# Side-chain changes in a minibinder against an MFT-like protein

The target was an MFT-like protein from Mesangiospermae: MAASVDPLVVGRVIGEVLDMFVPSVNMSVYYGPKHVTNGCDIKPSMAVNPPKITLTGHTDELYTLIMIDPDAPSPSEPSMREWIHWMVLDIPGGTNPTRGKEILPYMGPRPPVGIHRYILVLFQQKASLGMVEQPPTRANFNTRFFAGHFNLGLPVATIYFNSQKEPANRRR

The starting minibinder: MSQEERDEALFQELKERLQKQTERVKASGNKKAMVVAKVQQENFEKYKGNPKLIEAPFDFFDAEIDEYIN

Computed backbone of the complex, before any changes:
């Protein structure tokens, strides 16, 4: 069945974090030379800076991009689910997040324990969202509630990757 | 050291860390950092019987505070 091979279902992104949706926008994500595909591994050191993202669509369509960690601070006790790493509104279709309104600056992965999922979720807006206040904290963000509150509907694209703490190294 | 003694030592360390961070945030005058520090204090109180559950969230809150005042 399509659900049984869908990496978003296998990775429990659909179900635990997001509702089932029909993808309708291509979102491409790169950290440096690395093309991010669903379920791939990205080292924190590769993801210090925001990824290069491009999305399809017409320039009069507006999109919201968020990046979340549902496994914070650890997968076994995710008491801060979801930790929001990035929020950009009003991104014109066919462009990239630098053309949008950044509500919450990019914070790279810093998983202290275990393997965490980092989920980039794209929503199509019905209109400019106007003045959206930054969340008071990155902790315990609720993606479903946010999407419902701003009438964003279901996601139009989602990509996730896995990341875990890197072995310590000594700088010489 | 007994497990109780190790837990108490960790709790005292986290309490001192919270006090230092609260003072640092107050000195900064940054209102957004003050909101995060309040959430950090609430987390400390919520889990004071289990200091390991305090510790990992503290690192996340410290990173968020650093974002505002550094």
């Amino acid at each position: 069945m399509a659900a049984s091979v869908d990496p978003l279902v296998v990775g429990r992104v659909i179900g635990e974090v997001l509702d089932m949706f029909v993808p309708s926008v291509n979102m491409s994500v790169y950290y440096g030379p690395k093309h991010v595909t669903n379920g791939c591994d990205i080292k924190p050191s590769m993801a210090v800076n925001p990824p290069k993202i491009t999305l399809t669509g017409h320039t009069d369509e507006l999109y919201t991009l968020i990046m979340i960690d549902p496994d914070a601070p650890s997968p076994s006790e995710p008491s801060m689910r979801e930790w929001i790493h990035w929020m950009v509104l009003d991104i014109p279709g066919g462009t990239n997040p630098t053309r949008g309104k950044e509500i919450l600056p990019y914070m790279g992965p810093r998983p202290p324990v275990g393997i965490h999922r980092y989920i980039l979720v794209l929503f199509q807006q019905k209109a400019s969202l106007g003045m959206v206040e930054q969340p008071p904290t990155r902790a315990n963000f609720n993606t479903r509630f946010f999407a419902g509150h701003f009438n964003l509907g279901l996601p139009v694209a989602t990509i996730y990757f896995n990341s875990q703490k890197e072995p310590a190294n000594r700088r010489r | 050291m007994s497990q109780e003694e190790r837990d108490e030592a960790l709790f005292q360390e986290l309490k001192e860390r919270l006090q230092k961070q609260t003072e640092r945030v107050k000195a900064s005058g940054n209102k957004k950092a003050m909101v995060v520090a309040k959430v950090q204090q609430e987390n400390f109180e919520k889990y004071k019987g289990n200091p390991k559950l305090i510790e990992a969230p503290f690192d996340f809150f410290d990173a968020e505070i650093d974002e505002y005042i550094n």

All structures and binding outcomes described here were computed, not measured.

1. For binding to the target, E67M was predicted to be inconsequential. Glu67, near the end of the binder's third helix, had formed a salt bridge with the target's Arg138. Methionine instead lay against target residues Pro105 and Met107, while the binder's Glu64 took over the salt bridge. The new contacts may have offset the loss. The starting design remained the baseline.

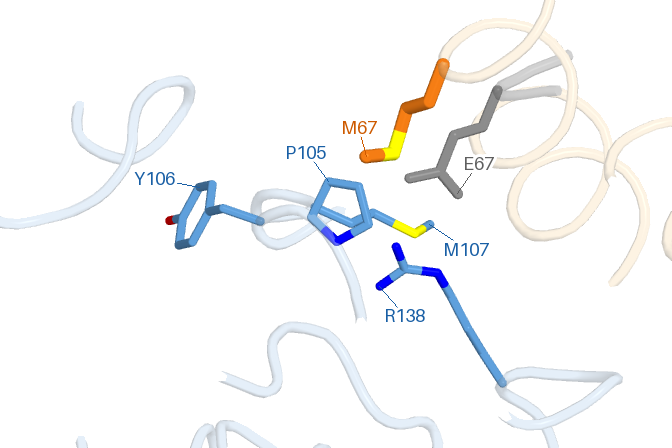
E67M, with the old side chain in gray, the new one in orange, and target residues Pro105, Tyr106, Met107 and Arg138 in blue. Here and below, any dashes link polar atoms that lie close in one sampled model; some don't hold up in repeat predictions, and the text doesn't count them.

2. Predicted affinity after F60M was greatly improved. Phe60, on helix 3, had sat among the target's Ala72, Pro73, Met80, Trp83 and Pro112. Methionine kept these contacts except Met80, which the binder's Asn43 now touched, and the binder's Phe61 shifted from target Ala139 to Trp83. A flexible chain probably fitted this hydrophobic pocket more comfortably than a rigid ring. This mutant became the baseline.

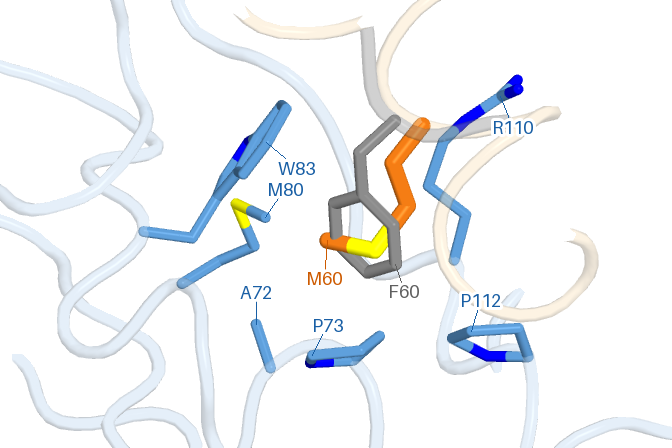
F60M among target residues Ala72, Pro73, Met80, Trp83 and Pro112.

3. Once A63L was made, the binder was expected to grip the target more loosely than the baseline did. Both alanine and leucine at this helix 3 position rested against the target's Arg110. Elsewhere, the binder's Ala56 and Phe61 gained contacts and its Asn43 lost one. These shifts offered no clear explanation for the decline, and alanine was kept.

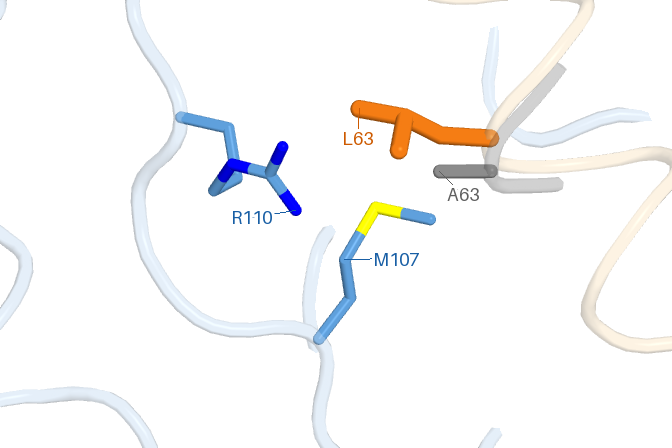
A63L beside target residues Met107 and Arg110.

4. The modelled consequence of A63K with E64M was greatly weakened binding. The mutant could not be placed reliably on the target. In the baseline, Glu64 on helix 3 had lain against the target's Trp83, Thr137 and Arg138, hydrogen bonding to Thr137 and the Arg138 backbone. Losing that carboxylate was a plausible cause, although the lysine introduced near the target's Arg110 could have contributed. Neither change was kept.

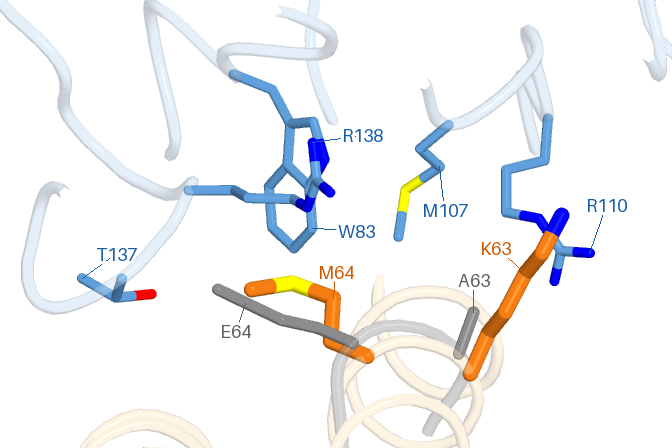
A63K and E64M laid onto the baseline's pose, with target residues Trp83, Arg110, Thr137 and Arg138.

5. For predicted binding, E67P made little difference. The binder's Glu67 had touched the target's Met107 and paired with Arg138, whereas proline found no lasting partner. Meanwhile, binder Lys32 reached target Pro135 and Pro136, and binder Asp59 formed a salt bridge with target Arg110. Proline usually disrupts a helix, but may have cost little so near the chain's end. The baseline stood.

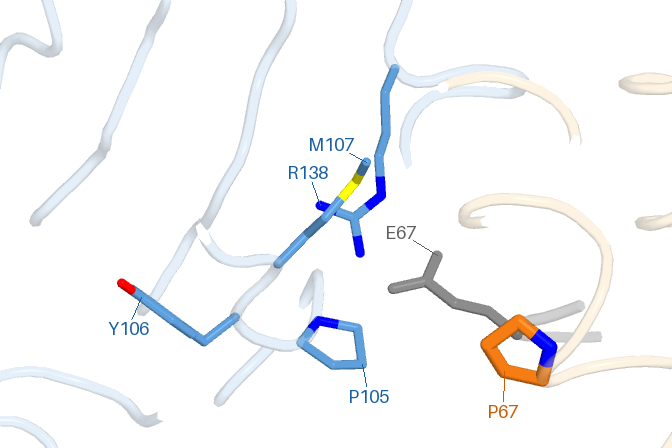
E67P with target residues Pro105, Tyr106, Met107 and Arg138.

6. Computed affinity after V39I was reduced. Val39, on the binder's second helix, had only grazed the target's Thr137 and Ala139. The larger isoleucine made firmer contact with Thr137, but the nearby binder residue Asn43 lost touch with target Met80. The extra bulk may have nudged the helix, so closer packing at one spot need not have helped the whole interface. Valine stayed.

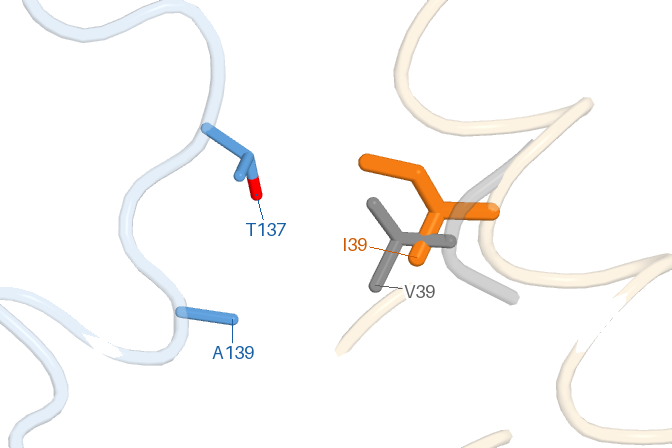
V39I near target residues Thr137 and Ala139.

7. With L53R and A63K in place, the binder was predicted to hold the target more loosely than the baseline did. On helix 3, Arg53 kept leucine's contact with the target's Glu77 and added a salt bridge. Lys63 reached beyond alanine's partner, target Arg110, to Met107, but brought its positive charge close to that arginine. Repulsion may have outweighed the new pairing, though neither change was tested alone. Both were dropped.

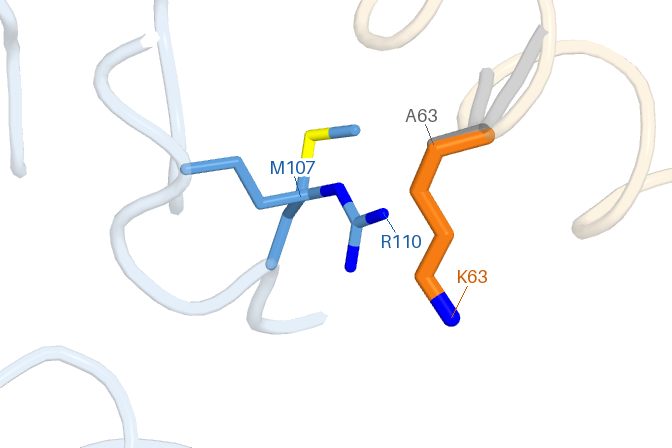
A63K beside target residues Met107 and Arg110.

8. The predicted result of A63V with E64D was much weaker binding, and no dependable bound arrangement emerged. Aspartate kept the charge of the binder's Glu64 but, being one carbon shorter, may have fallen short of the target's Thr137 and Arg138 backbone. Valine, replacing the alanine beside target Arg110, is also less suited to a helix. The two effects could not be separated, and the baseline was retained.

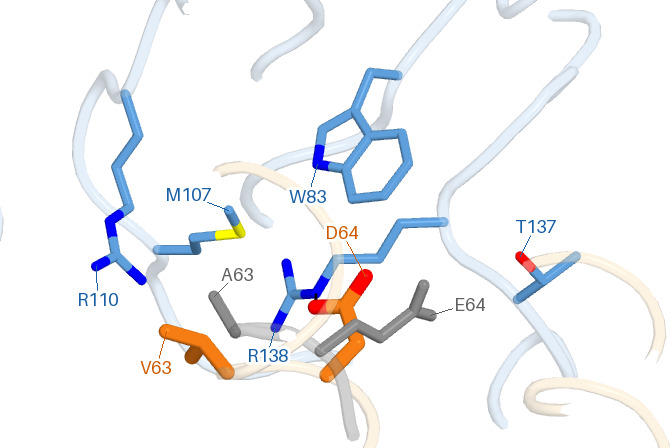
A63V and E64D with target residues Trp83, Arg110, Thr137 and Arg138.

9. For binding to the target, F61V was predicted to be beneficial. On helix 3, valine preserved phenylalanine's contacts with the target's Met80 and Trp83, and the binder's Val39 now reached Met80 too. A small hydrophobic side chain apparently sufficed here, and may have let its neighbours settle closer. This mutant, carrying Met60 and Val61, became the baseline.

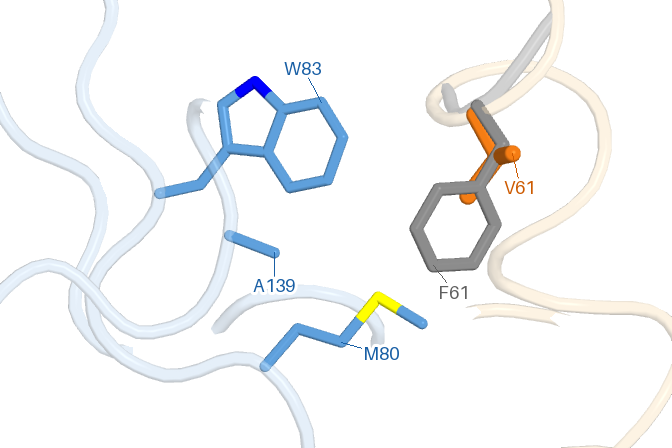
F61V with target residues Met80, Trp83 and Ala139.

10. Modelled affinity after P57Q with V61F was improved. On helix 3, Gln57 kept proline's contacts with the target's Pro73 and Met80 and added a hydrogen bond to Ser79. The restored Phe61 touched target Ala139 as well as Met80 and Trp83. Binder Asn50 replaced Tyr47 in hydrogen bonding to target Glu77, while binder Val39 and Asn43 left Met80. Only Gln57 distinguished this design from mutant 2, so the successive gains pointed to glutamine as helpful, perhaps through its hydrogen bond or a more regular helix. Both changes entered the baseline.

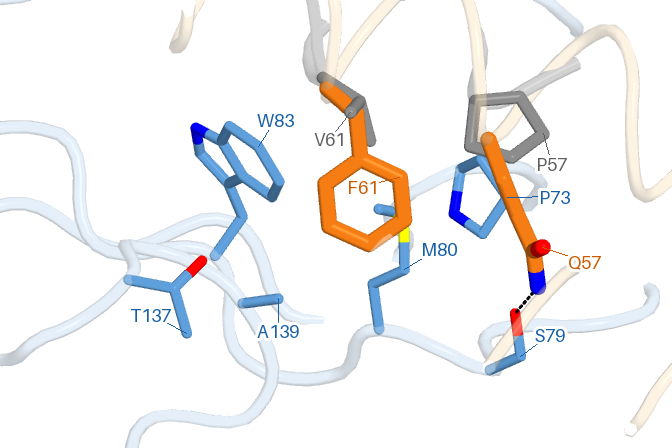
P57Q and V61F with target residues Pro73, Ser79, Met80, Trp83 and Ala139.

11. Once A56L was made, the binder was expected to grip the target about as tightly as the baseline did. Ala56, on helix 3, already touched the target's Pro73 and Pro112, and leucine extended that contact to Val113. There seemed to be room for a larger group, but little reward for filling it. Alanine was retained.

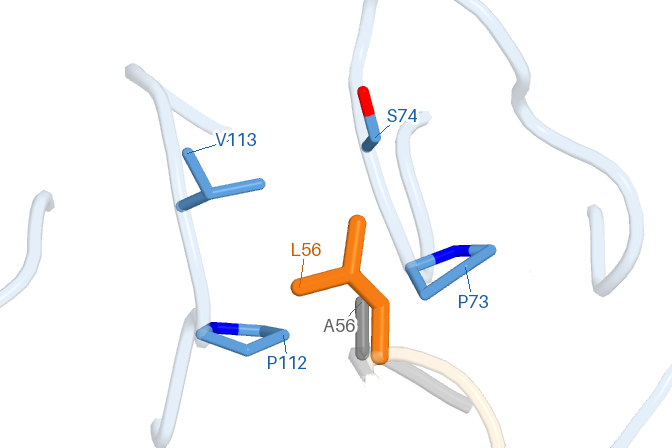
A56L near target residues Pro73, Ser74, Pro112 and Val113.

12. The computed consequence of A56Y with D59S was preserved binding. Like leucine, the binder's Tyr56 added target Val113 to the contacts with Pro73 and Pro112. One helical turn along, Ser59 only brushed the target's Pro112, against which aspartate had rested. Either both changes mattered little or their effects cancelled, and neither was carried forward.

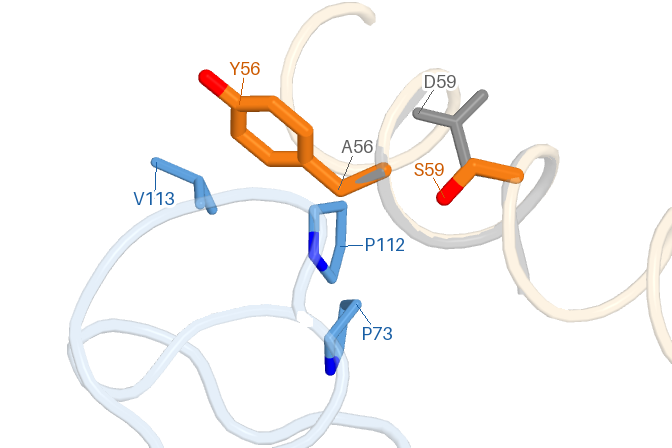
A56Y and D59S with target residues Pro73, Pro112 and Val113.

13. For predicted binding, E64K was severely harmful. No trustworthy complex was obtained, so the lysine's contacts were unknown. The change removed the binder carboxylate that had hydrogen bonded to the target's Thr137 and Arg138 backbone. Lysine cannot accept such bonds, and would have put a positive charge near Arg138. This single change strengthened the suspicion that losing Glu64 had also hurt mutants 4 and 8. Glutamate stayed.

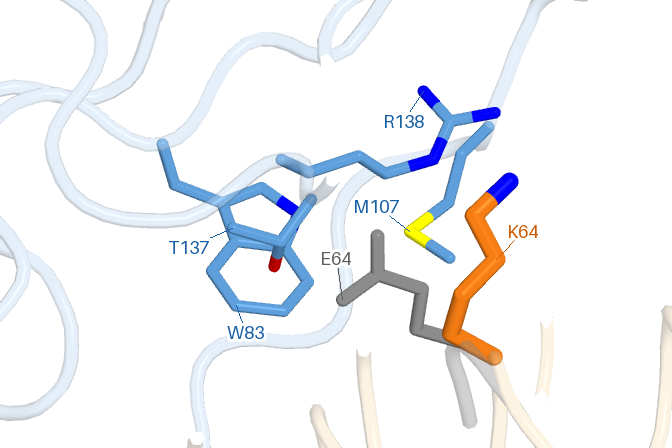
E64K laid onto the baseline's pose, with target residues Trp83, Met107, Thr137 and Arg138.

14. Predicted affinity after F61R was reduced. The binder's Phe61 had lain against target Met80, Trp83 and Ala139. Arginine kept only Met80 of these, while gaining a hydrogen bond to Thr137. The binder's Val35, Glu67 and Tyr68 also lost contacts. A new polar bond apparently could not replace the hydrophobic cover that both phenylalanine and valine had given Trp83. The change was discarded.

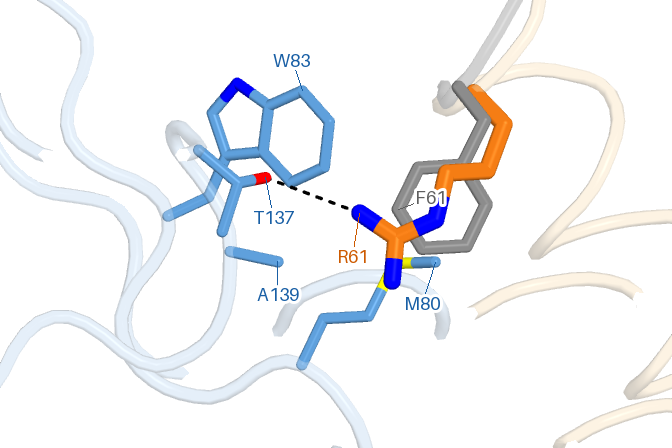
F61R with target residues Met80, Trp83, Thr137 and Ala139.

15. After M60W, the binder was predicted to grip the target far more loosely than the baseline did. Tryptophan touched the same target residues as methionine now did, Ala72, Pro73, Met80, Trp83 and Pro112, and also reached His116. However, binder Leu53 lost target Pro73, and binder Ala56 and Asp59 lost Pro112. The bulky ring probably propped helix 3 away from the surface, consistent with methionine's earlier advantage over phenylalanine. Met60 was kept.

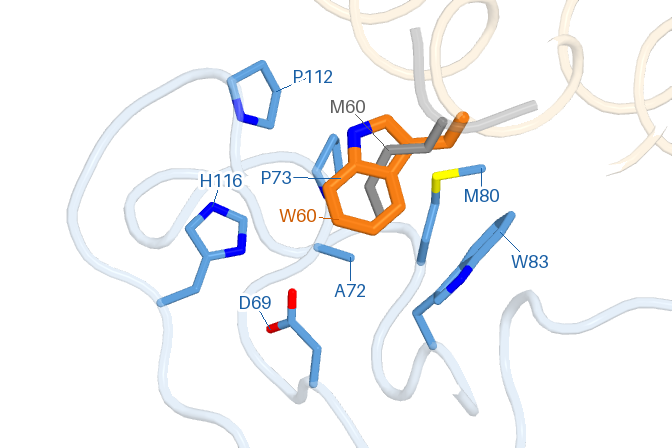
M60W among target residues Ala72, Pro73, Met80, Trp83, Pro112 and His116.

16. The modelled effect of A63L, repeated on the newer baseline, was preserved binding. Leucine again met the target's Arg110 just as alanine had, this time with no shifts elsewhere. The same change had been unfavorable in mutant 3, before the binder acquired Gln57, which suggested that its cost depended on the surrounding sequence. Alanine remained.

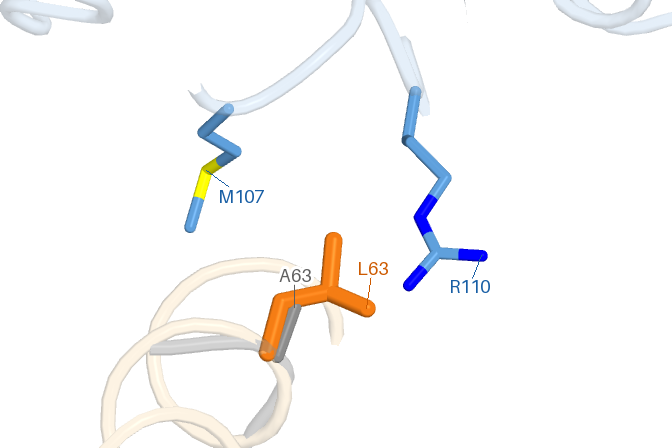
A63L next to target residues Met107 and Arg110.

17. For binding to the target, A56Y alone was predicted to be inconsequential. Tyrosine kept alanine's contacts with the target's Pro73 and Pro112 and added Val113, while binder Val39 met target Thr137. Set beside mutant 12, this implied that D59S had also been roughly neutral and had not masked a gain from tyrosine. The baseline was unchanged.

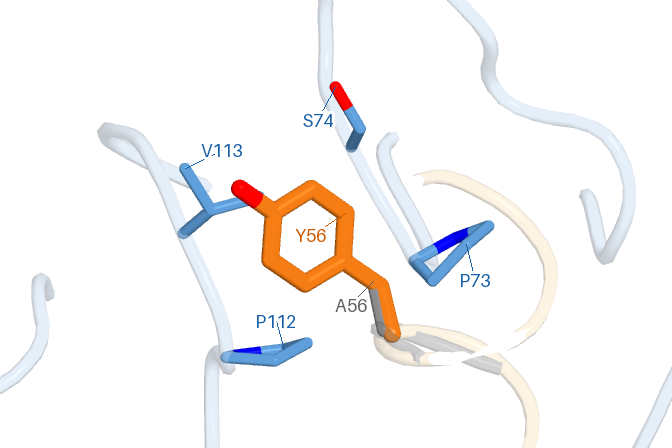
A56Y near target residues Pro73, Ser74, Pro112 and Val113.

18. Computed affinity after Y47K was reduced. Tyr47, on the binder's second helix, had rested against the target's Ser79, which lysine scarcely reached. The broad ring probably offered this target loop a steadier surface than a mobile, charged chain could. Tyrosine was retained.

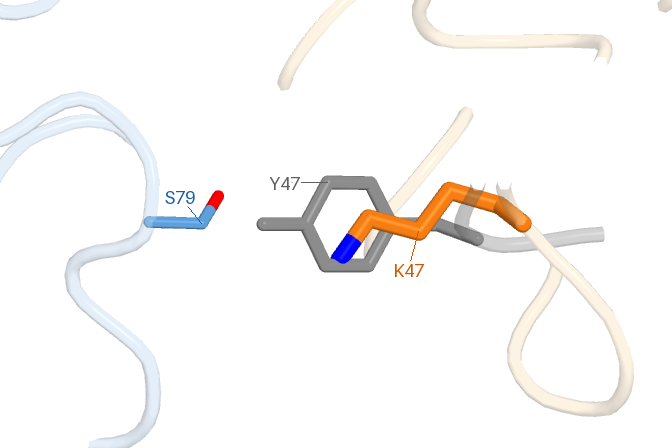
Y47K beside target residue Ser79.

The best design overall was mutant 10, which was predicted to bind far better than the starting design and had a confidently modelled interface. Because position 61 had returned to phenylalanine, its only net changes were P57Q and F60M.

Its sequence: MSQEERDEALFQELKERLQKQTERVKASGNKKAMVVAKVQQENFEKYKGNPKLIEAQFDMFDAEIDEYIN

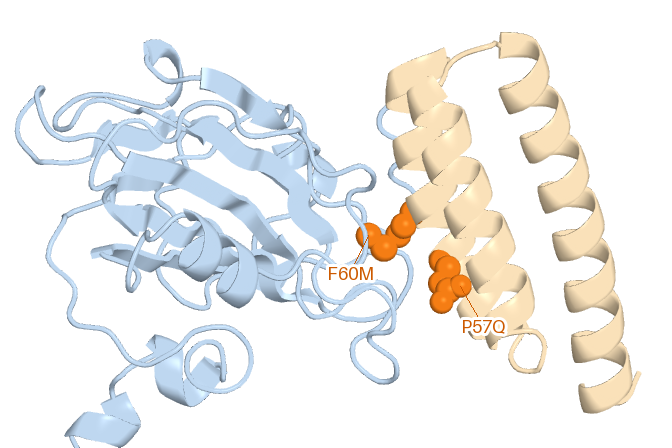
The final complex, with the target in pale blue, the binder in pale orange, and the side chains changed by P57Q and F60M as orange spheres.

The predictions favored an interface carried by the binder's third helix, above all by positions 60 and 64. At 60, flexible methionine suited the target pocket of Ala72, Pro73, Met80, Trp83 and Pro112 much better than either aromatic residue tried. At 64, they favored glutamate, hydrogen bonded to the target's Thr137 and Arg138 backbone. Every mutant lacking it fared far worse, although only the lysine replacement was tested alone.

Around that core, the predictions favored glutamine at binder position 57 to bond with target Ser79, and a hydrophobic residue, phenylalanine or valine, at 61 to cover target Met80 and Trp83. On helix 2, they preferred valine to isoleucine at 39 and tyrosine to lysine at 47. Nothing tried bettered alanine at binder position 63, while 56, 59 and 67 tolerated changes without gain. The predictions argued against crowding the central pocket, putting positive charge at 61 or 64 (and possibly 63), and assuming that an added contact would improve predicted affinity.